Biochemist: The target is the UPF0225 protein SAMN04488544_3114 from Actinomycetes, possibly one domain of it. The site spans helices, strands and loops, and the binder is an antibody Fv, numbered sequentially along each chain.

Target: MTGDEPCPCASRLAYAACCEPLHDGRDAAPTAERLMRSRFAAYATGREDYVFRTWHPRTRPADVEPAPGLVWTGLTVVEVQAGTADDTEGTVEFKAAYEAADGPGVMHERSRFVRRGSRWVYLDGDAL

Starting Fv: VH: QITLKESGPTLVKPTQTLTLTCTFSGFSSSDDDVETSWIRQPPGKALEWLASIFDEDNKSNNPSLKSRLTVTKDTSKNQVVLTMTNMDPVDTATYYCAREIDNIKEDILYFVWGQGTLVTVSS VL: DIQMTQSPSSLSTSVGDRVTITCRASQGIYNDLAWYQQKPGKAPKLLIYAASNLESGVASRFSGSGSGTDFTFTISSLQPEDVATYFCQQYVYKSLTFGQGTKLEIK

Structural biologist: The structures and effects are all computational, so a prediction, not an assay, decides each outcome. Each mutant is built on and compared with the reference, the best design so far.

Biochemist: Light Gly28 in CDR-L1 shares a backbone hydrogen bond with target Asp24. Is Gly28 to Asp beneficial, detrimental or neutral?

Structural biologist: Strongly detrimental, by prediction. No reliable complex emerges, so crowding or repulsion from target Asp24 is only a guess.

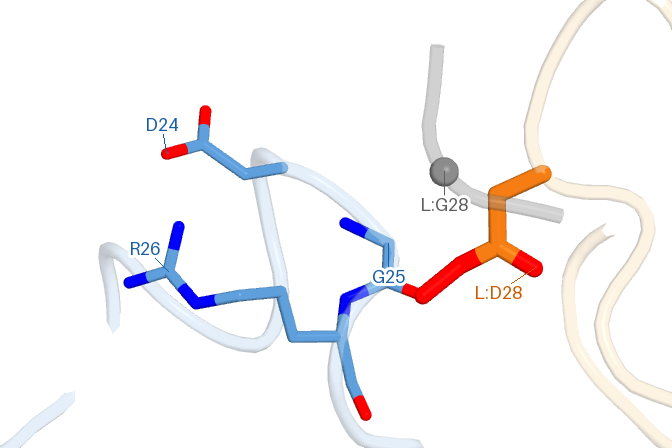
Light Gly28 to Asp near target Asp24, Gly25 and Arg26, with the old residue gray, the new orange and the target blue. Dashes in these pictures mark polar contacts in a single prediction; the description keeps to bonds found in a majority of the models.

Biochemist: Light Tyr30 hydrogen-bonds to the backbones of target Leu22 and Gly25 and lies against Asp27, Ala28 and Arg119. Is Tyr30 to Lys expected to bind less well?

Structural biologist: Yes, much weaker binding is predicted. The binder's placement becomes uncertain; lysine probably cannot replace the ring's broad packing surface.

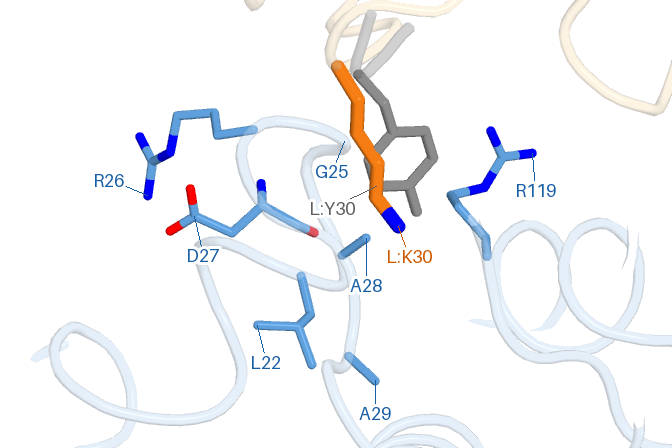
Light Tyr30 to Lys, overlaid on the earlier pose near target Leu22, Gly25 and Arg119.

Biochemist: Light Asn53 in CDR-L2 has no stable target contact. What does Asn53 to Arg do to predicted affinity?

Structural biologist: It raises predicted affinity, making this the reference. Arginine's length apparently lets it reach target Ser118. Heavy Asp102 and Ile104 gain contacts with target His56 and Val114 respectively, though heavy Asp107 loses its salt bridge to target Arg115.

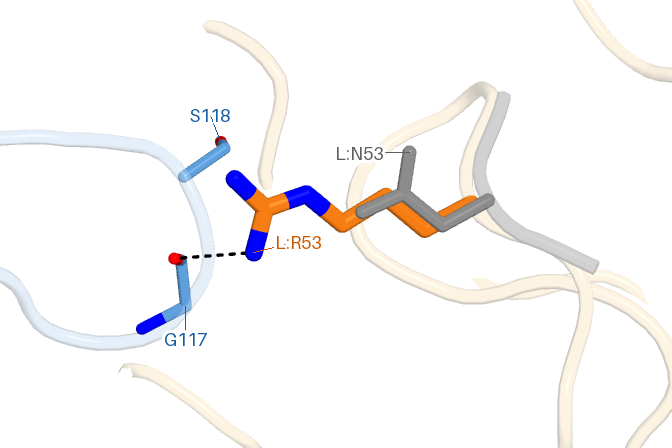
Light Asn53 to Arg near target Gly117 and Ser118.

Biochemist: Light Gly28 now only grazes target Asp24 and Gly25. How would Gly28 to Leu change engagement?

Structural biologist: It greatly weakens modelled engagement. Leucine meets target Gly25 and Arg53, but light Tyr30 loses both hydrogen bonds, suggesting that bulk here dislodges the loop.

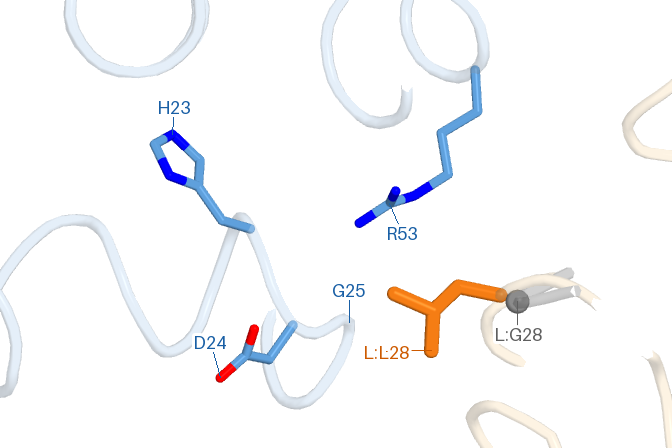
Light Gly28 to Leu near target Asp24, Gly25 and Arg53.

Biochemist: In the reference, light Tyr30 keeps those bonds and also touches target Tyr50. Would Tyr30 to Arg lose grip?

Structural biologist: Yes, its predicted grip loosens sharply, with no dependable binding geometry. Like lysine, arginine seems a poor substitute for the aromatic ring.

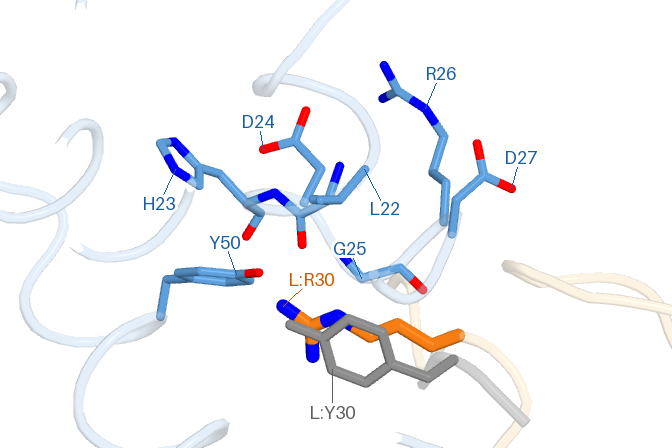
Light Tyr30 to Arg, overlaid on the earlier pose near target Leu22, Gly25 and Tyr50.

Biochemist: Heavy Ile104 in CDR-H3 rests against target His56 and Val114. Which label fits Ile104 to Ser?

Structural biologist: Neutral in the prediction, so isoleucine stays. Serine's backbone bonds to target Arg115. Heavy Glu35 and Asp107 gain salt bridges while heavy Asp102 loses one, so gains and losses may cancel.

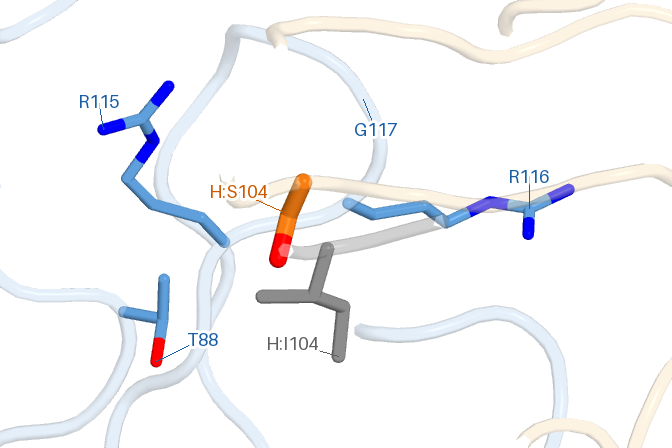
Heavy Ile104 to Ser near target Arg115, Arg116 and Gly117.

Biochemist: Back where light Gly28 skims target Asp24 and Gly25, is Gly28 to Lys predicted to bind less well?

Structural biologist: Yes, far weaker binding is expected, and no convincing complex forms. Both charges and neutral leucine fare badly, pointing to glycine's size or backbone freedom.

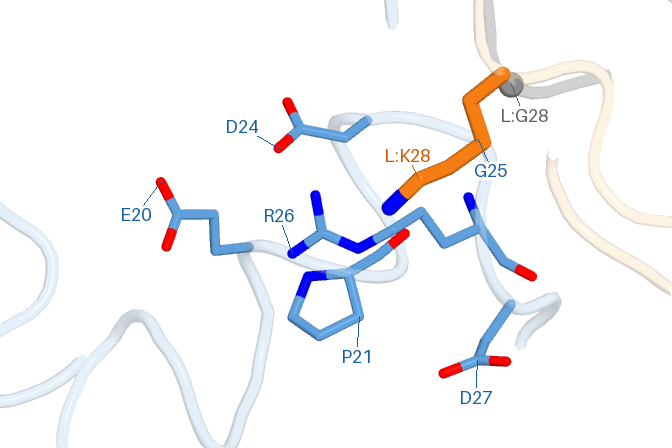
Light Gly28 to Lys, overlaid on the earlier pose near target Asp24 and Gly25.

Biochemist: Light Asn31 just brushes target Ser118. What does Asn31 to Ser do to computed affinity?

Structural biologist: It leaves predicted affinity about the same, and asparagine stays. Serine makes no lasting contact, but there is probably little to lose.

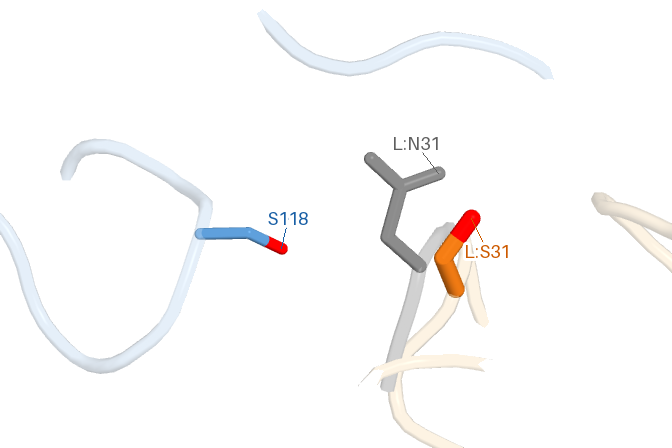
Light Asn31 to Ser near target Ser118.

Biochemist: Heavy Phe54 in CDR-H2 leans on target Pro57. How would Phe54 to Ile change engagement?

Structural biologist: It strengthens computed engagement and is carried forward. Isoleucine keeps that contact, and heavy Asn58 gains a hydrogen bond to the backbone of target Arg60. The smaller hydrophobic side chain may let the loop settle better.

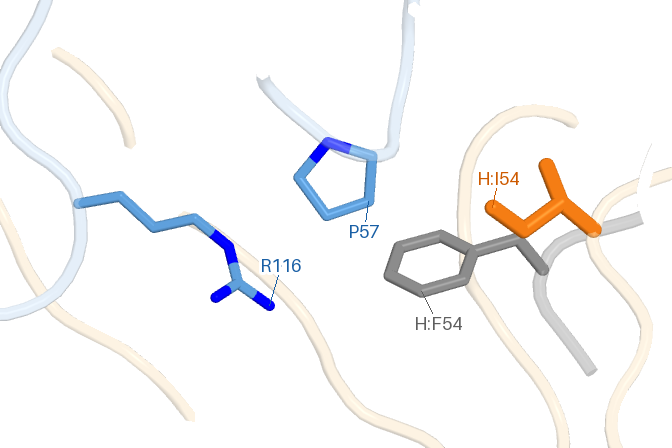
Heavy Phe54 to Ile with target Pro57 and Arg116.

Biochemist: In CDR-L3, light Tyr91 hardly reaches target Arg116, while light Val92 contacts target Arg53. Would Tyr91 to Asn with Val92 to Leu lose grip?

Structural biologist: Yes, the modelled grip loosens greatly. Leucine retains valine's contact, asparagine finds no partner, and light Arg53 leaves target Ser118. This pair alone cannot tell us which mutation is responsible.

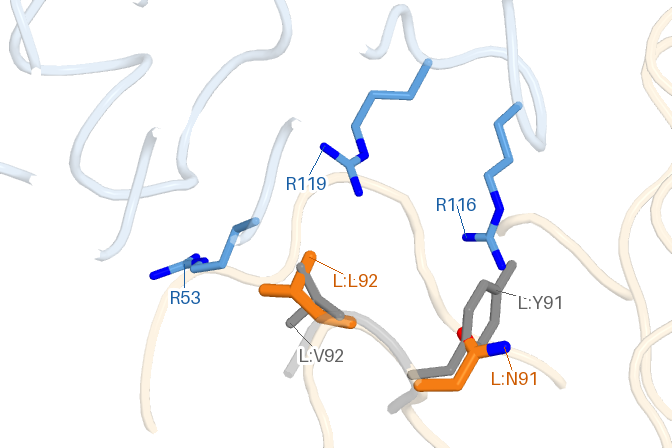
Light Tyr91 to Asn and Val92 to Leu with target Arg53, Arg116 and Arg119.

Biochemist: And the label for light Tyr91 to Asn alone, given tyrosine's marginal contact with target Arg116?

Structural biologist: Strongly detrimental in the prediction, enough to account for the pair's result. Asparagine again lacks a partner, and light Arg53 and heavy Asn58 lose contacts. The ring may support the surrounding loops.

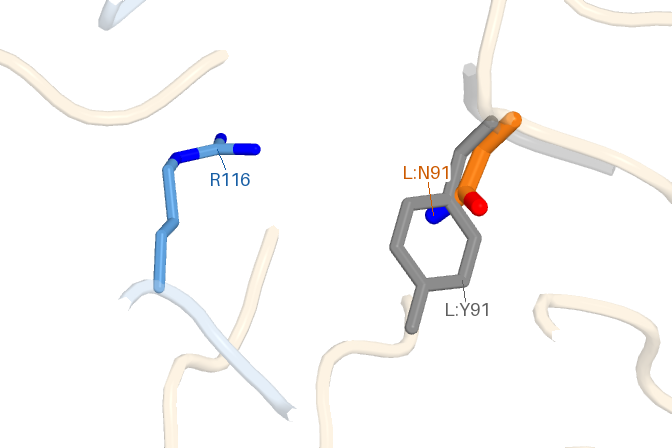
Light Tyr91 to Asn near target Arg116.

Biochemist: Neither heavy Val34 in CDR-H1 nor heavy Ser60 in CDR-H2 steadily contacts the target. Is Val34 to Ala with Ser60 to Tyr expected to bind less well?

Structural biologist: No, better binding is predicted, and both join the reference. Tyrosine hydrogen-bonds to the backbone of target Ala62, the backbone of heavy Ser30 bonds to target Arg58, and heavy Asp107 and light Tyr91 settle against target Arg116. Tyrosine's reach may help, but neither mutation is isolated.

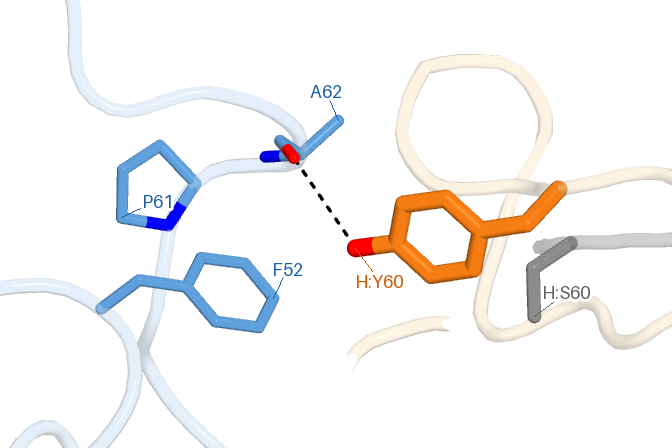
Heavy Ser60 to Tyr near target Phe52, Pro61 and Ala62.

Biochemist: Light Asn31 now bonds to the backbone of target Gly117, and light Tyr91 lies against target Arg116. What do Asn31 to Tyr and Tyr91 to Arg together do to modelled affinity?

Structural biologist: They sharply reduce predicted affinity. The new tyrosine touches target Ala28 instead, and the arginine has no stable contact. Losing the ring at light 91 again is a plausible cause, though either mutation could contribute.

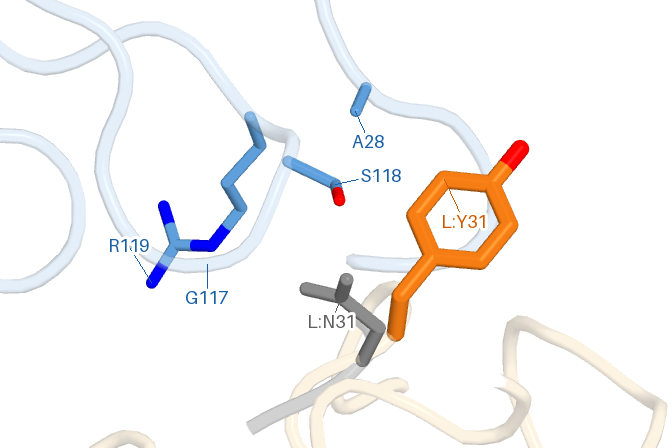
Light Asn31 to Tyr near target Ala28, Gly117 and Arg119.

Biochemist: Heavy Asn58 contacts target Ala62, and light Gly28 grazes target Asp24, Gly25 and Arg53. How would Asn58 to Leu with Gly28 to His change engagement?

Structural biologist: Modelled engagement weakens greatly. Histidine bonds to the backbone of target Gly25, but leucine makes only glancing contacts, and heavy Ser30 and Tyr60 lose their hydrogen bonds. Earlier mutants cast suspicion on replacing glycine, without settling it.

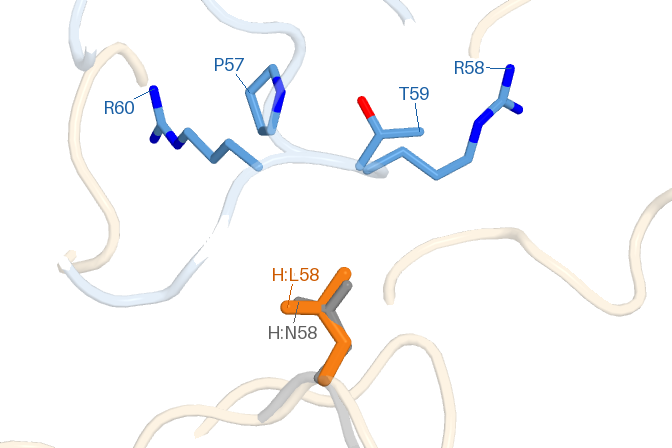
Heavy Asn58 to Leu near target Pro57, Arg58, Thr59 and Arg60.

Biochemist: Starting from that same contact with target Ala62, would heavy Asn58 to Gln lose grip?

Structural biologist: No, its predicted grip stays about the same, and the reference stands. Glutamine keeps the contact and adds hydrogen bonds to target Pro57 and Arg60, while heavy Ser30 loses its bond. The contacts do not clearly explain the lack of gain.

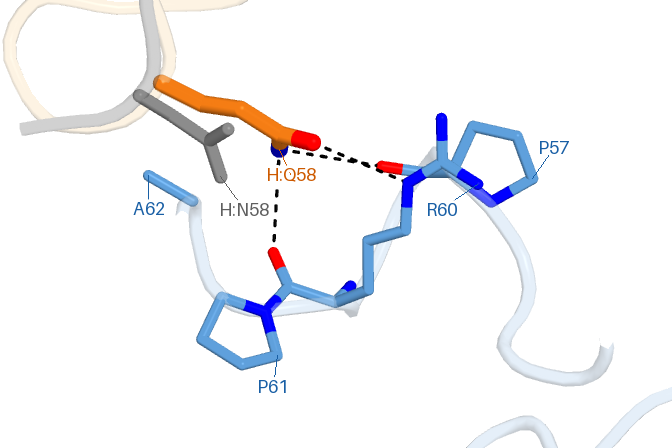
Heavy Asn58 to Gln near target Pro57, Arg60 and Ala62.

Biochemist: Heavy Asp102 forms a salt bridge with target Arg116, touches target His56 and bonds through its backbone to target Arg58. Is Asp102 to Thr beneficial, detrimental or neutral?

Structural biologist: Strongly detrimental, as computed. Threonine merely brushes target Arg116, and contacts with target Ala62 and Gly117 are lost elsewhere. The carboxylate probably helps anchor CDR-H3 on this basic patch.

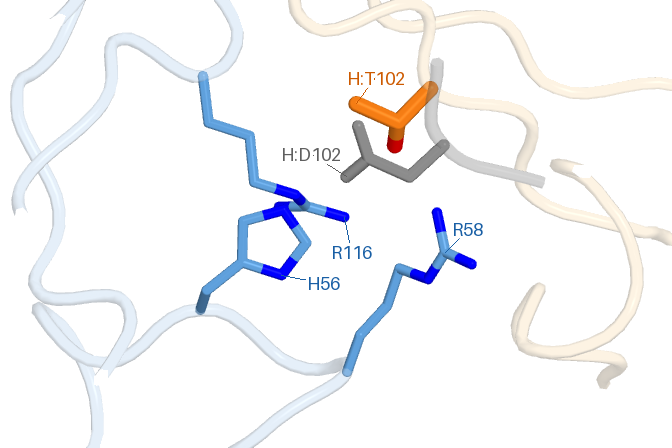
Heavy Asp102 to Thr with target His56, Arg58 and Arg116.

Biochemist: Heavy Asp107 lies against target Arg115 and Arg116 and bonds to the backbones of target Gly117 and Ser118. Is Asp107 to Asn expected to bind less well?

Structural biologist: Yes, weaker binding is predicted, though the drop is smaller than with threonine. Of those contacts, asparagine keeps only the bond to target Gly117. Its shape resembles aspartate's, so charge likely matters.

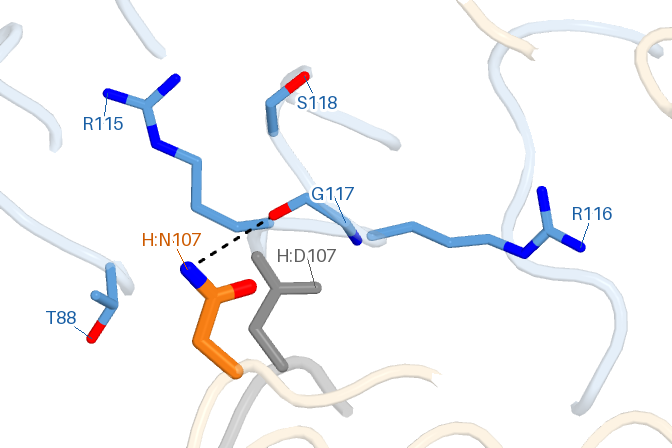
Heavy Asp107 to Asn near target Arg115, Arg116, Gly117 and Ser118.

Biochemist: Which design is best overall?

Structural biologist: The one combining light Asn53 to Arg with heavy Val34 to Ala, Phe54 to Ile and Ser60 to Tyr. It is predicted to bind far better than the start, with a confidently modelled interface.

Final Fv: VH: QITLKESGPTLVKPTQTLTLTCTFSGFSSSDDDAETSWIRQPPGKALEWLASIIDEDNKYNNPSLKSRLTVTKDTSKNQVVLTMTNMDPVDTATYYCAREIDNIKEDILYFVWGQGTLVTVSS VL: DIQMTQSPSSLSTSVGDRVTITCRASQGIYNDLAWYQQKPGKAPKLLIYAASRLESGVASRFSGSGSGTDFTFTISSLQPEDVATYFCQQYVYKSLTFGQGTKLEIK

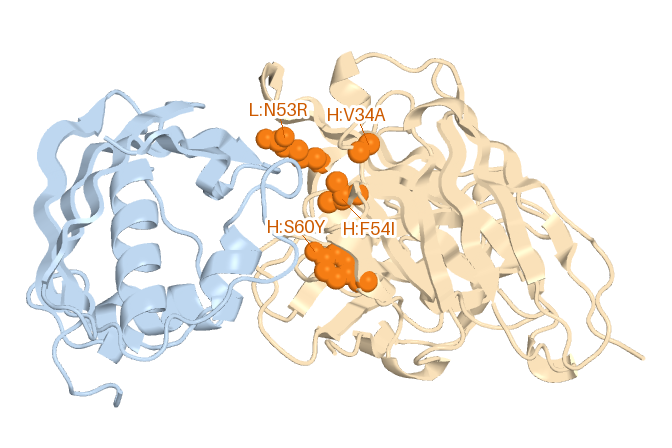
The final complex, with the target pale blue, the binder pale orange and side chains that differ from the start as orange spheres.

Biochemist: What does this target want from a binder?

Structural biologist: The predictions favor acids facing its arginines: heavy Asp102 and Asp107 and, judging by contacts alone, heavy Glu100 and light Asp32. They favor tyrosine at light 30, against the loop around target Gly25, and at light 91, beside target Arg116. Light Arg53 supplies reach and heavy Ile54 a compact hydrophobic side chain, while heavy Tyr60 and Ala34 are supported only as a pair.

Serine at heavy 104 or light 31 and glutamine at heavy 58 appear tolerated where tried, without gain. The predictions argue against replacing light Gly28, trading either of those light-chain tyrosines for a polar or basic side chain, or neutralizing heavy Asp102 or Asp107.